Minibinder design against a bacteriophage protein from Salmonella enterica

The target is a bacteriophage protein from Salmonella enterica, or possibly one domain of it.

Target sequence: MKGVDFSRMTPEKMGELIAAATRQLEVMNESGYSKDAMKKDLLPAMQRMKQARHELQTAVDQMIDKTADLERRMEQMEKALDTILSQDADNG

Starting binder sequence: MFILFFKILESMLEKTADEVKKNPGSKKILKKALKLLDAIDDILRDPNEFLDSDDSSSSSSSDEVERFLRRLERKFRRFFRRFFQ

The predicted pose of the binder on its target:
């Protein structure tokens, strides 16, 4: 699977793959496929994807926190400069 | 086949996480990441409830399994149309 270039997937090709998967599952359903069997087949892949989602969410949260902190520090610097400039204007 | 789809999502999430880490402060990358996270949460809503709530009342009839998988198929089709136009 890692050797497949997913960046070249089109909506039409993905639709064909999805339809093929649905047909396979319909055949499995007729043979007595159960929720337990589906959990064993899908759960590990879903949990790996959930872990990757968690890692992205963590990276996003860190980026947002660092940006907000930088913006707050820039505002504090601007206010300090405004105070200094106002003091100079009053005496000048 | 659904396993393949989850692997594709994992790869997209890993690639996007790399882009976020390599481009701190990029609003373009942040918007891309948030869009991806929102779409993933939409996909996960039904599978989380179905797969995680496996107590004795989960009604495992083949009709319910088929309806769940059809709904999941629609969500994957919508997701990939959104990102692979």
């Amino acid at each position: 699977m890692k050797g497949v270039d997913f960046s070249r997937m089109t909506p039409e090709k993905m639709g064909e793959l999805i339809a093929a998967a649905t047909r396979q599952l319909e055949v499995m359903n007729e043979s007595g496929y159960s929720k337990d069997a589906m959990k064993k087949d899908l759960l590990p892949a879903m949990q790996r994807m959930k872990q990757a989602r968690h890692e992205l969410q963590t990276a996003v949260d860190q980026m947002i926190d660092k940006t907000a902190d930088l913006e707050r520090r820039m505002e504090q610097m601007e206010k300090a400069l405004d105070t200094i400039l106002s003091q100079d204007a009053d005496n000048g | 086949m659904f396993i393949l789809f989850f692997k594709i999502l994992e790869s997209m999430l890993e690639k996007t996480a790399d882009e976020v880490k390599k481009n701190p402060g990029s609003k373009k990358i942040l918007k891309k990441a948030l869009k991806l996270l929102d779409a993933i949460d939409d996909i996960l809503r039904d599978p989380n409830e179905f797969l995680d709530s496996d107590d004795s009342s989960s009604s495992s009839s083949s009709d319910e399994v088929e309806r769940f998988l059809r709904r999941l198929e629609r969500k994957f089709r919508r997701f990939f149309r959104r990102f692979f136009q």

All structures and effects described here are computed predictions, and none has been confirmed by experiment.

The first candidate makes the edits V20K and L37I in the starting binder, and the predicted effect is negative. Binder Val20 originally rests against target Ala59, Val60 and Met63, and binder Leu37 against target Arg53, Leu56 and Gln57. The edited binder cannot be placed reliably, so its contacts are unknown. Lysine may suit the nonpolar patch poorly, or β-branched isoleucine may fit less well than leucine. The starting design remains the running best.

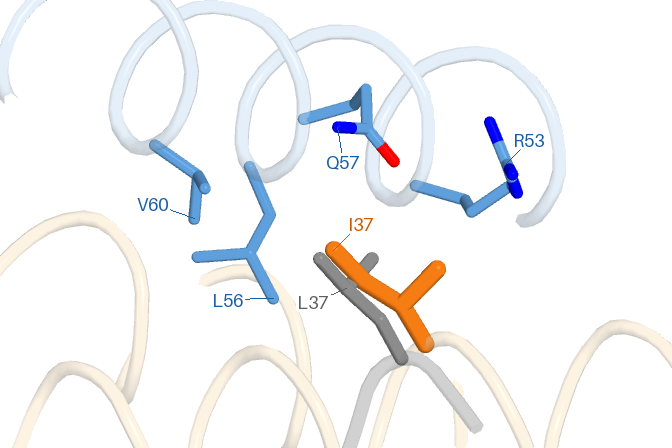
L37I beside target Arg53, Leu56, Gln57 and Val60, with the old side chain in gray, the new one in orange and target residues in blue. Here and below, any dashes link polar atoms that lie close in one sampled model; only those that persist from model to model count as bonds in the text.

Pairing L37F with L69R has a negative predicted effect. Binder Leu69, in the third helix, starts out against target Leu25 and Met38, so arginine brings a charge to a hydrophobic site, while phenylalanine adds bulk near target Leu56. Either could be responsible, but the modelled complex is too uncertain to tell.

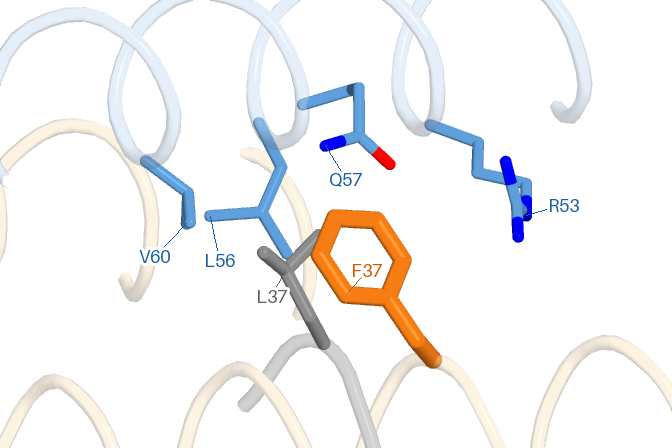
L37F with target Arg53, Leu56, Gln57 and Val60.

For R81I with F84L, the predicted effect is neutral. Binder Leu84 keeps the phenylalanine's contacts with target Met9 and Pro11 and adds Met14, while position 81 gives up only a faint touch on target Pro11. An aliphatic side chain seems able to stand in for the ring here. Neutral candidates, like negative ones, are not carried forward.

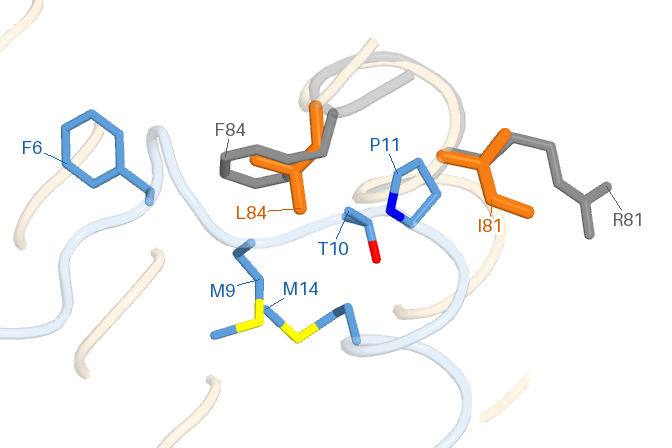
F84L and R81I near target Phe6, Met9, Pro11 and Met14.

F5M by itself is neutral in the prediction. Binder Phe5 lies against target Met14, Leu17 and Ile18, and methionine retains Leu17 and Ile18. Nearby, binder Met1 gains contacts with target Ala20 and Gln24, and binder Ile3 with target Leu42, which may offset the loss.

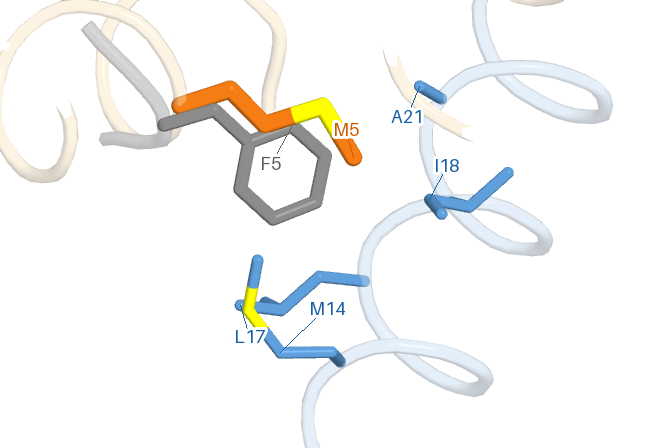
F5M among target Met14, Leu17, Ile18 and Ala21.

The edit I40S leaves the prediction essentially unchanged. Binder Ile40 contacts target Met49 and Arg53, whereas serine gives up that packing and hydrogen bonds to Arg53. Arginine offers both a nonpolar stalk and a polar tip, which may be why either kind of neighbor serves.

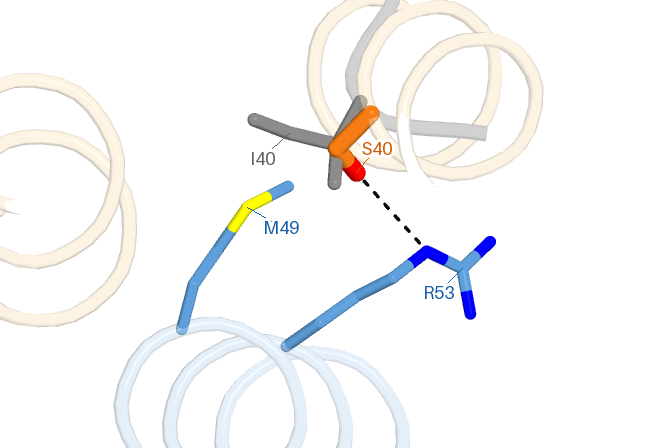
I40S next to target Met49 and Arg53.

Together, L13A, A17L, F68R and F80L have a neutral predicted effect. Binder Ala13 keeps target Ala52 but no longer reaches Arg53 or Leu56. One helical turn along, binder Leu17 holds target Leu56 and adds Glu55, so bulk gained there may make up for bulk lost. Binder Arg68 drops the contact with target Met38, and binder Leu80 stays on target Met14.

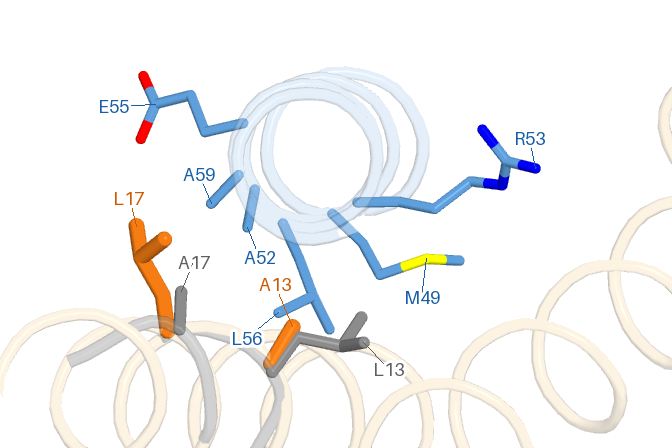
L13A and A17L along target Ala52, Arg53, Glu55 and Leu56.

The next candidate combines M1Y, D41Y, S58H and S60Y, with a strongly negative predicted effect. No dependable binding arrangement emerges. In the running best, binder Met1 contacts target Leu17 and Ala21, binder Asp41 forms a salt bridge with target Arg53, and the two loop serines have little to do with the target. Losing the salt bridge is a plausible cause, though any of the new rings could contribute.

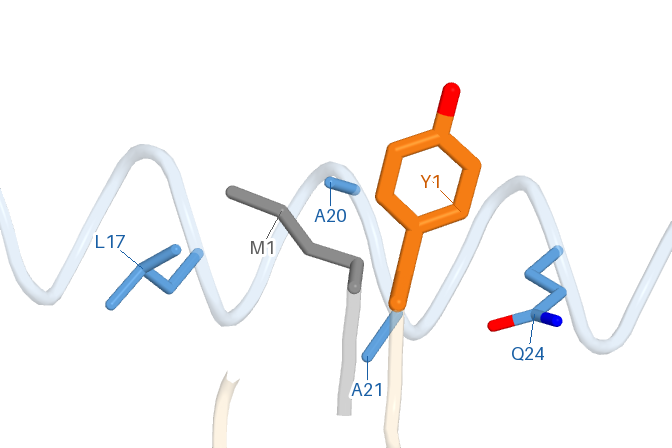
M1Y near target Leu17, Ala20, Ala21 and Gln24.

With I40V and Q85N, the predicted effect is negligible. The shorter binder Val40 keeps target Arg53 and lets go of Met49, and position 85 only grazes target Pro11 before and after. As with serine, the contact from position 40 to target Met49 appears dispensable.

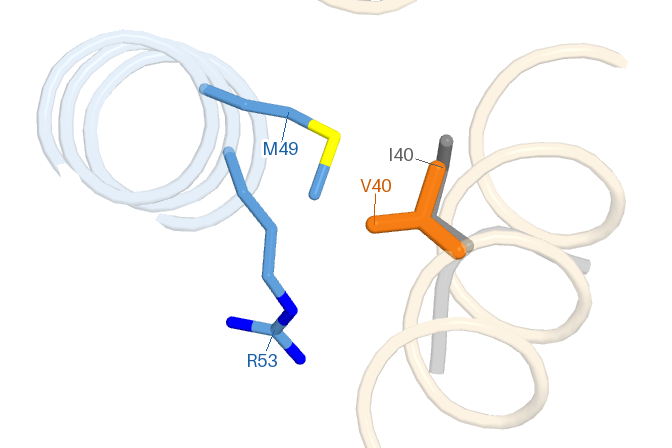
I40V beside target Met49 and Arg53.

A candidate carrying M1P, I3L, P47A and N48Q has a positive predicted effect. Binder Pro1 leaves target Leu17 and Ala21, while binder Leu3 keeps target Asp41 and trades Ala45 for Met38 and Leu42. Binder Ala47 adds target Leu42 to its contact with Met46, and binder Gln48 preserves the hydrogen bond to target Lys50 while also reaching Met46. The binder's N-terminus shifts, with Leu4 settling on target Ala20 and Ala21 and Phe5 leaving target Leu17 and Ile18.

Better coverage of the target's hydrophobic Met38, Leu42 and Met46 may explain the gain, although no single edit can be credited. All four are carried forward in the new running best.

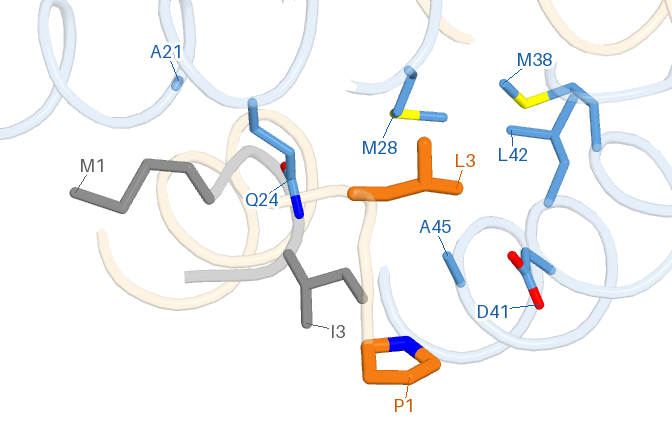
I3L and M1P with target Gln24, Met28, Met38, Asp41 and Leu42.

On that background, the predicted effect of S11Y is positive. Binder Ser11 reaches only target Phe6, but tyrosine spans Phe6, Met9 and Met14. Aromatic rings pack well against both other rings and methionine, so the larger side chain probably covers nonpolar surface that serine leaves open. Binder Met12 loses target Met14 and binder Leu30 loses target Ile64, without cancelling the gain. Tyr11 joins the running best.

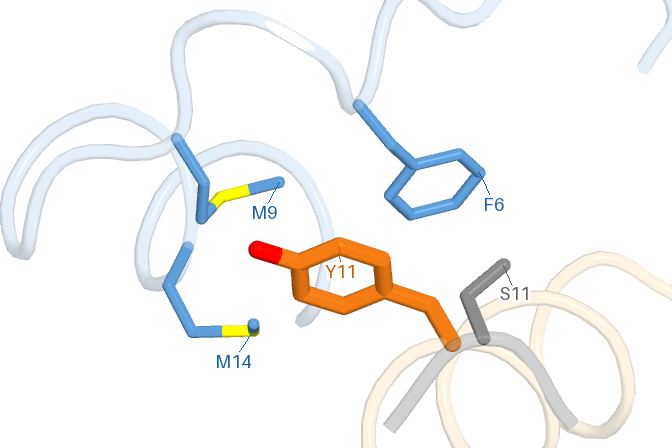
S11Y against target Phe6, Met9 and Met14.

L3F, A17W, G25N and F76M add up to a neutral predicted effect. Binder Phe3 meets the same target residues as leucine now does: Met28, Met38, Asp41 and Leu42. Binder Trp17 adds target Glu55 alongside Leu56, binder Met76 loses the ring's contact with target Ile18, and position 25 stays marginal. There seems to be room for larger side chains at positions 3 and 17, with no net benefit in this combination.

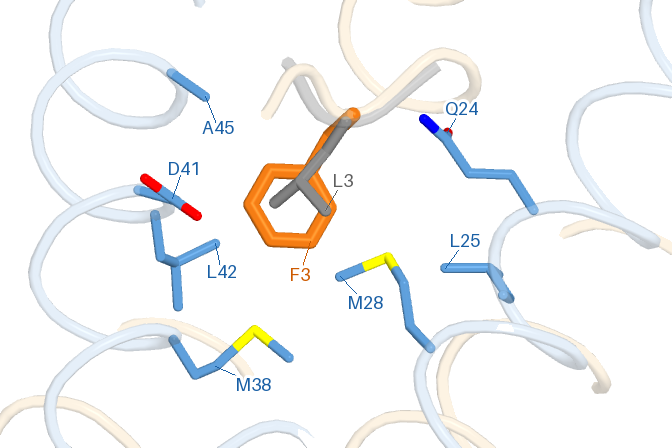
L3F among target Met28, Met38, Asp41 and Leu42.

The predicted effect of P1G, L4R, L13V and L37E is negative. Binder Gly1 gains a backbone hydrogen bond to target Gln24, but binder Arg4 loses the leucine's own bond to that residue and only skims target Ala20 and Ala21. Binder Val13 no longer reaches target Arg53. Binder Glu37 forms a salt bridge with target Arg53 and loses Gln57. The new polar contacts apparently do not repay the lost leucine packing, though the cost cannot be assigned to one position.

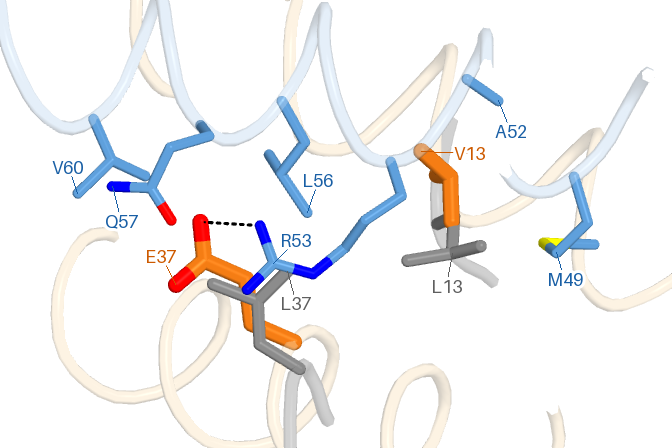
L37E and L13V near target Ala52, Arg53, Leu56 and Gln57.

F2V with V20I comes out neutral in the prediction. Binder position 2 hydrogen bonds to target Gln24 through the backbone, which valine does as well as phenylalanine. Binder Ile20 keeps target Ala59, Val60 and Met63, so this patch seems to accept a slightly larger hydrophobic residue.

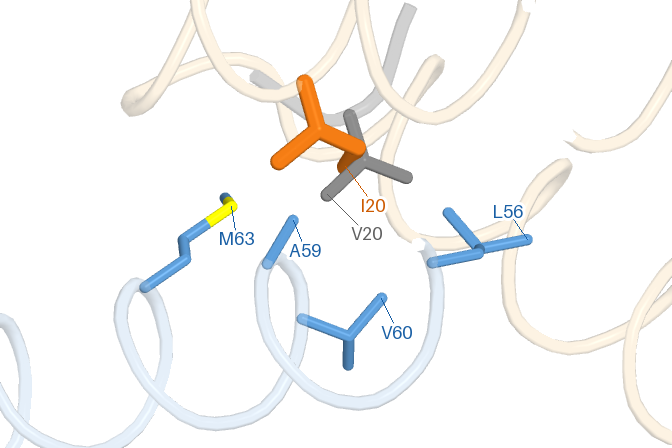
V20I facing target Leu56, Ala59, Val60 and Met63.

For L69D alone, the predicted effect is strongly negative. In the running best, binder Leu69 nestles against target Met28, Asn29 and Met38. Aspartate loses these and touches target Leu25 instead, while binder Pro1 moves onto target Ala21, Leu25 and Met28. A short, charged side chain probably cannot fill this largely hydrophobic site and is costly to shield from water. That reading also fits the earlier candidate containing L69R.

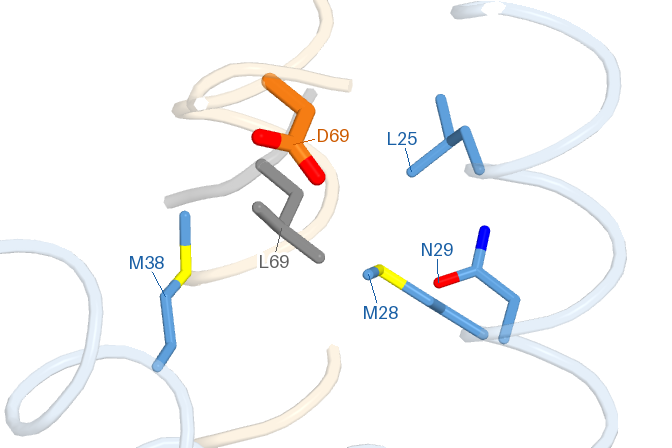
L69D with target Leu25, Met28, Asn29 and Met38.

Combining F2W, L13W, Q48E and R77Y gives a strongly negative predicted effect, and the binder's placement becomes uncertain. Beforehand, binder Phe2 makes its backbone bond to target Gln24, binder Leu13 sits against target Ala52, Arg53 and Leu56, and binder Gln48 and Arg77 make only light contact. Tryptophan may be too large for position 13, but no new contacts are available to check that.

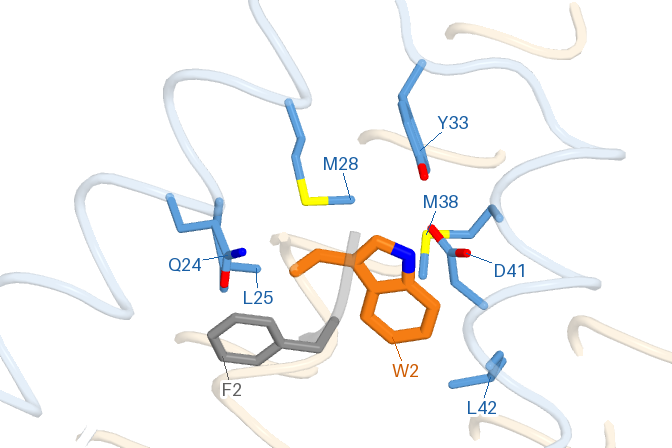
F2W, with the variant laid onto the earlier design's pose, near target Gln24, Leu25, Met28 and Met38.

F5M returns alongside F68Y, and the predicted effect is positive. Binder Met5 brushes target Ala21 and Gln24, as phenylalanine now does, and also Leu25. Binder Tyr68 keeps the contact with target Leu42. Elsewhere, binder Ile8 gains target Phe6 and binder Phe50 loses target Leu42. These small shifts do not clearly explain the gain. F5M was neutral alone, but in a different background, so the credit cannot simply go to F68Y. Both edits enter the running best.

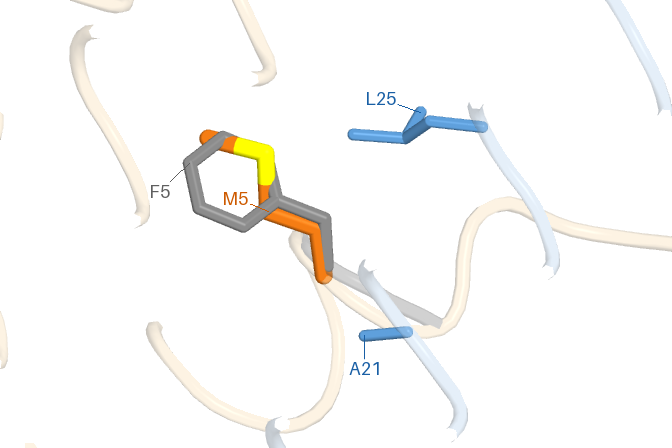
F5M beside target Ala21 and Leu25.

The charge reversal E66K has a neutral predicted effect. Binder position 66 contacts target Asn29 as either glutamate or lysine. That partner is uncharged, which may be why the sign of the charge matters little.

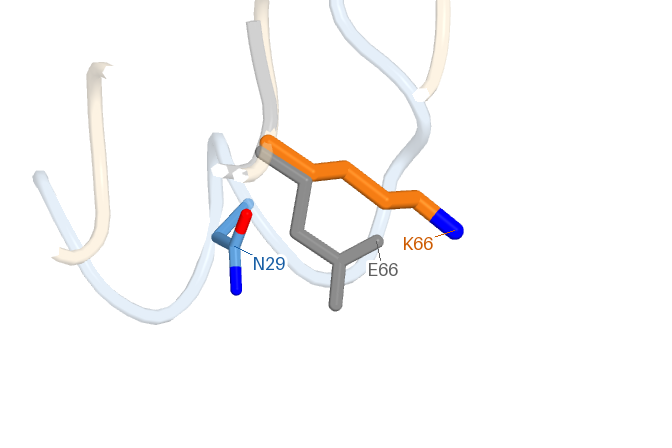
E66K next to target Asn29.

With L30K and S62E, the prediction again stays about level. Binder Lys30 keeps the leucine's contacts with target Met63 and Ile64, presumably through its carbon chain while the charged tip stays in water. Binder Glu62 makes only a glancing contact with target Gly32.

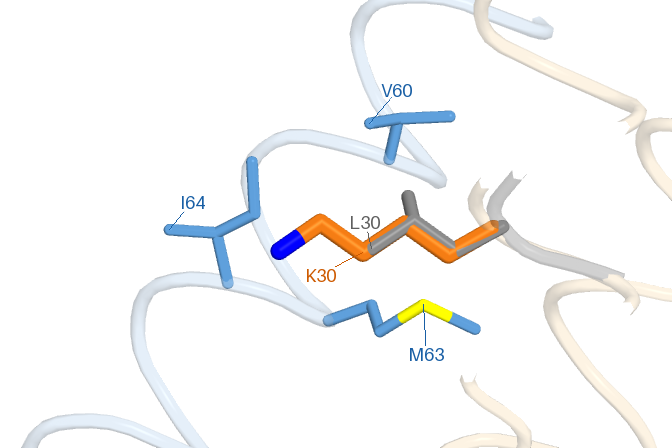
L30K near target Val60, Met63 and Ile64.

The best design overall is the one completed by F5M and F68Y, which also carries M1P, I3L, S11Y, P47A and N48Q. Its predicted effect relative to the start is strongly positive, and its interface is modelled with confidence.

Final binder sequence: PFLLMFKILEYMLEKTADEVKKNPGSKKILKKALKLLDAIDDILRDAQEFLDSDDSSSSSSSDEVERYLRRLERKFRRFFRRFFQ

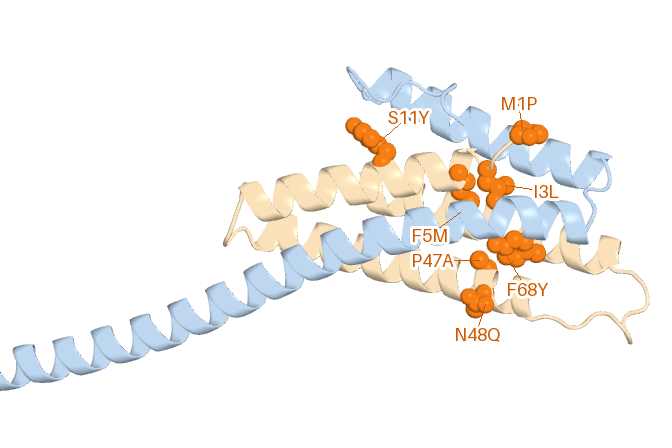
The whole final complex, with the target in pale blue, the binder in pale orange and the side chains that differ from the start as orange spheres.

Against this target, the predictions favor broad hydrophobic coverage of its helices. The clearest preferences are a large aromatic residue such as tyrosine at binder position 11, over target Phe6, Met9 and Met14, and leucine at binder position 69, against target Met28 and Met38. With less certainty, they favor binder Leu3 by target Met38, Leu4 on target Ala20 and Ala21, and Ala47 and Tyr68 by target Leu42. Along the target stretch from Ala52 to Met63, the favored binder residues are Leu13, Leu37 and valine or isoleucine at position 20, with Asp41 paired to target Arg53.

Binder positions 17, 30, 40, 66 and 84 appear tolerant of the replacements tried. The predictions argue most firmly against a charge at binder position 69. Charges at positions 4, 20 and 37, other replacements for Leu37, tryptophan at position 13 and loss of the Asp41 salt bridge also look best avoided, although each appears only alongside other edits.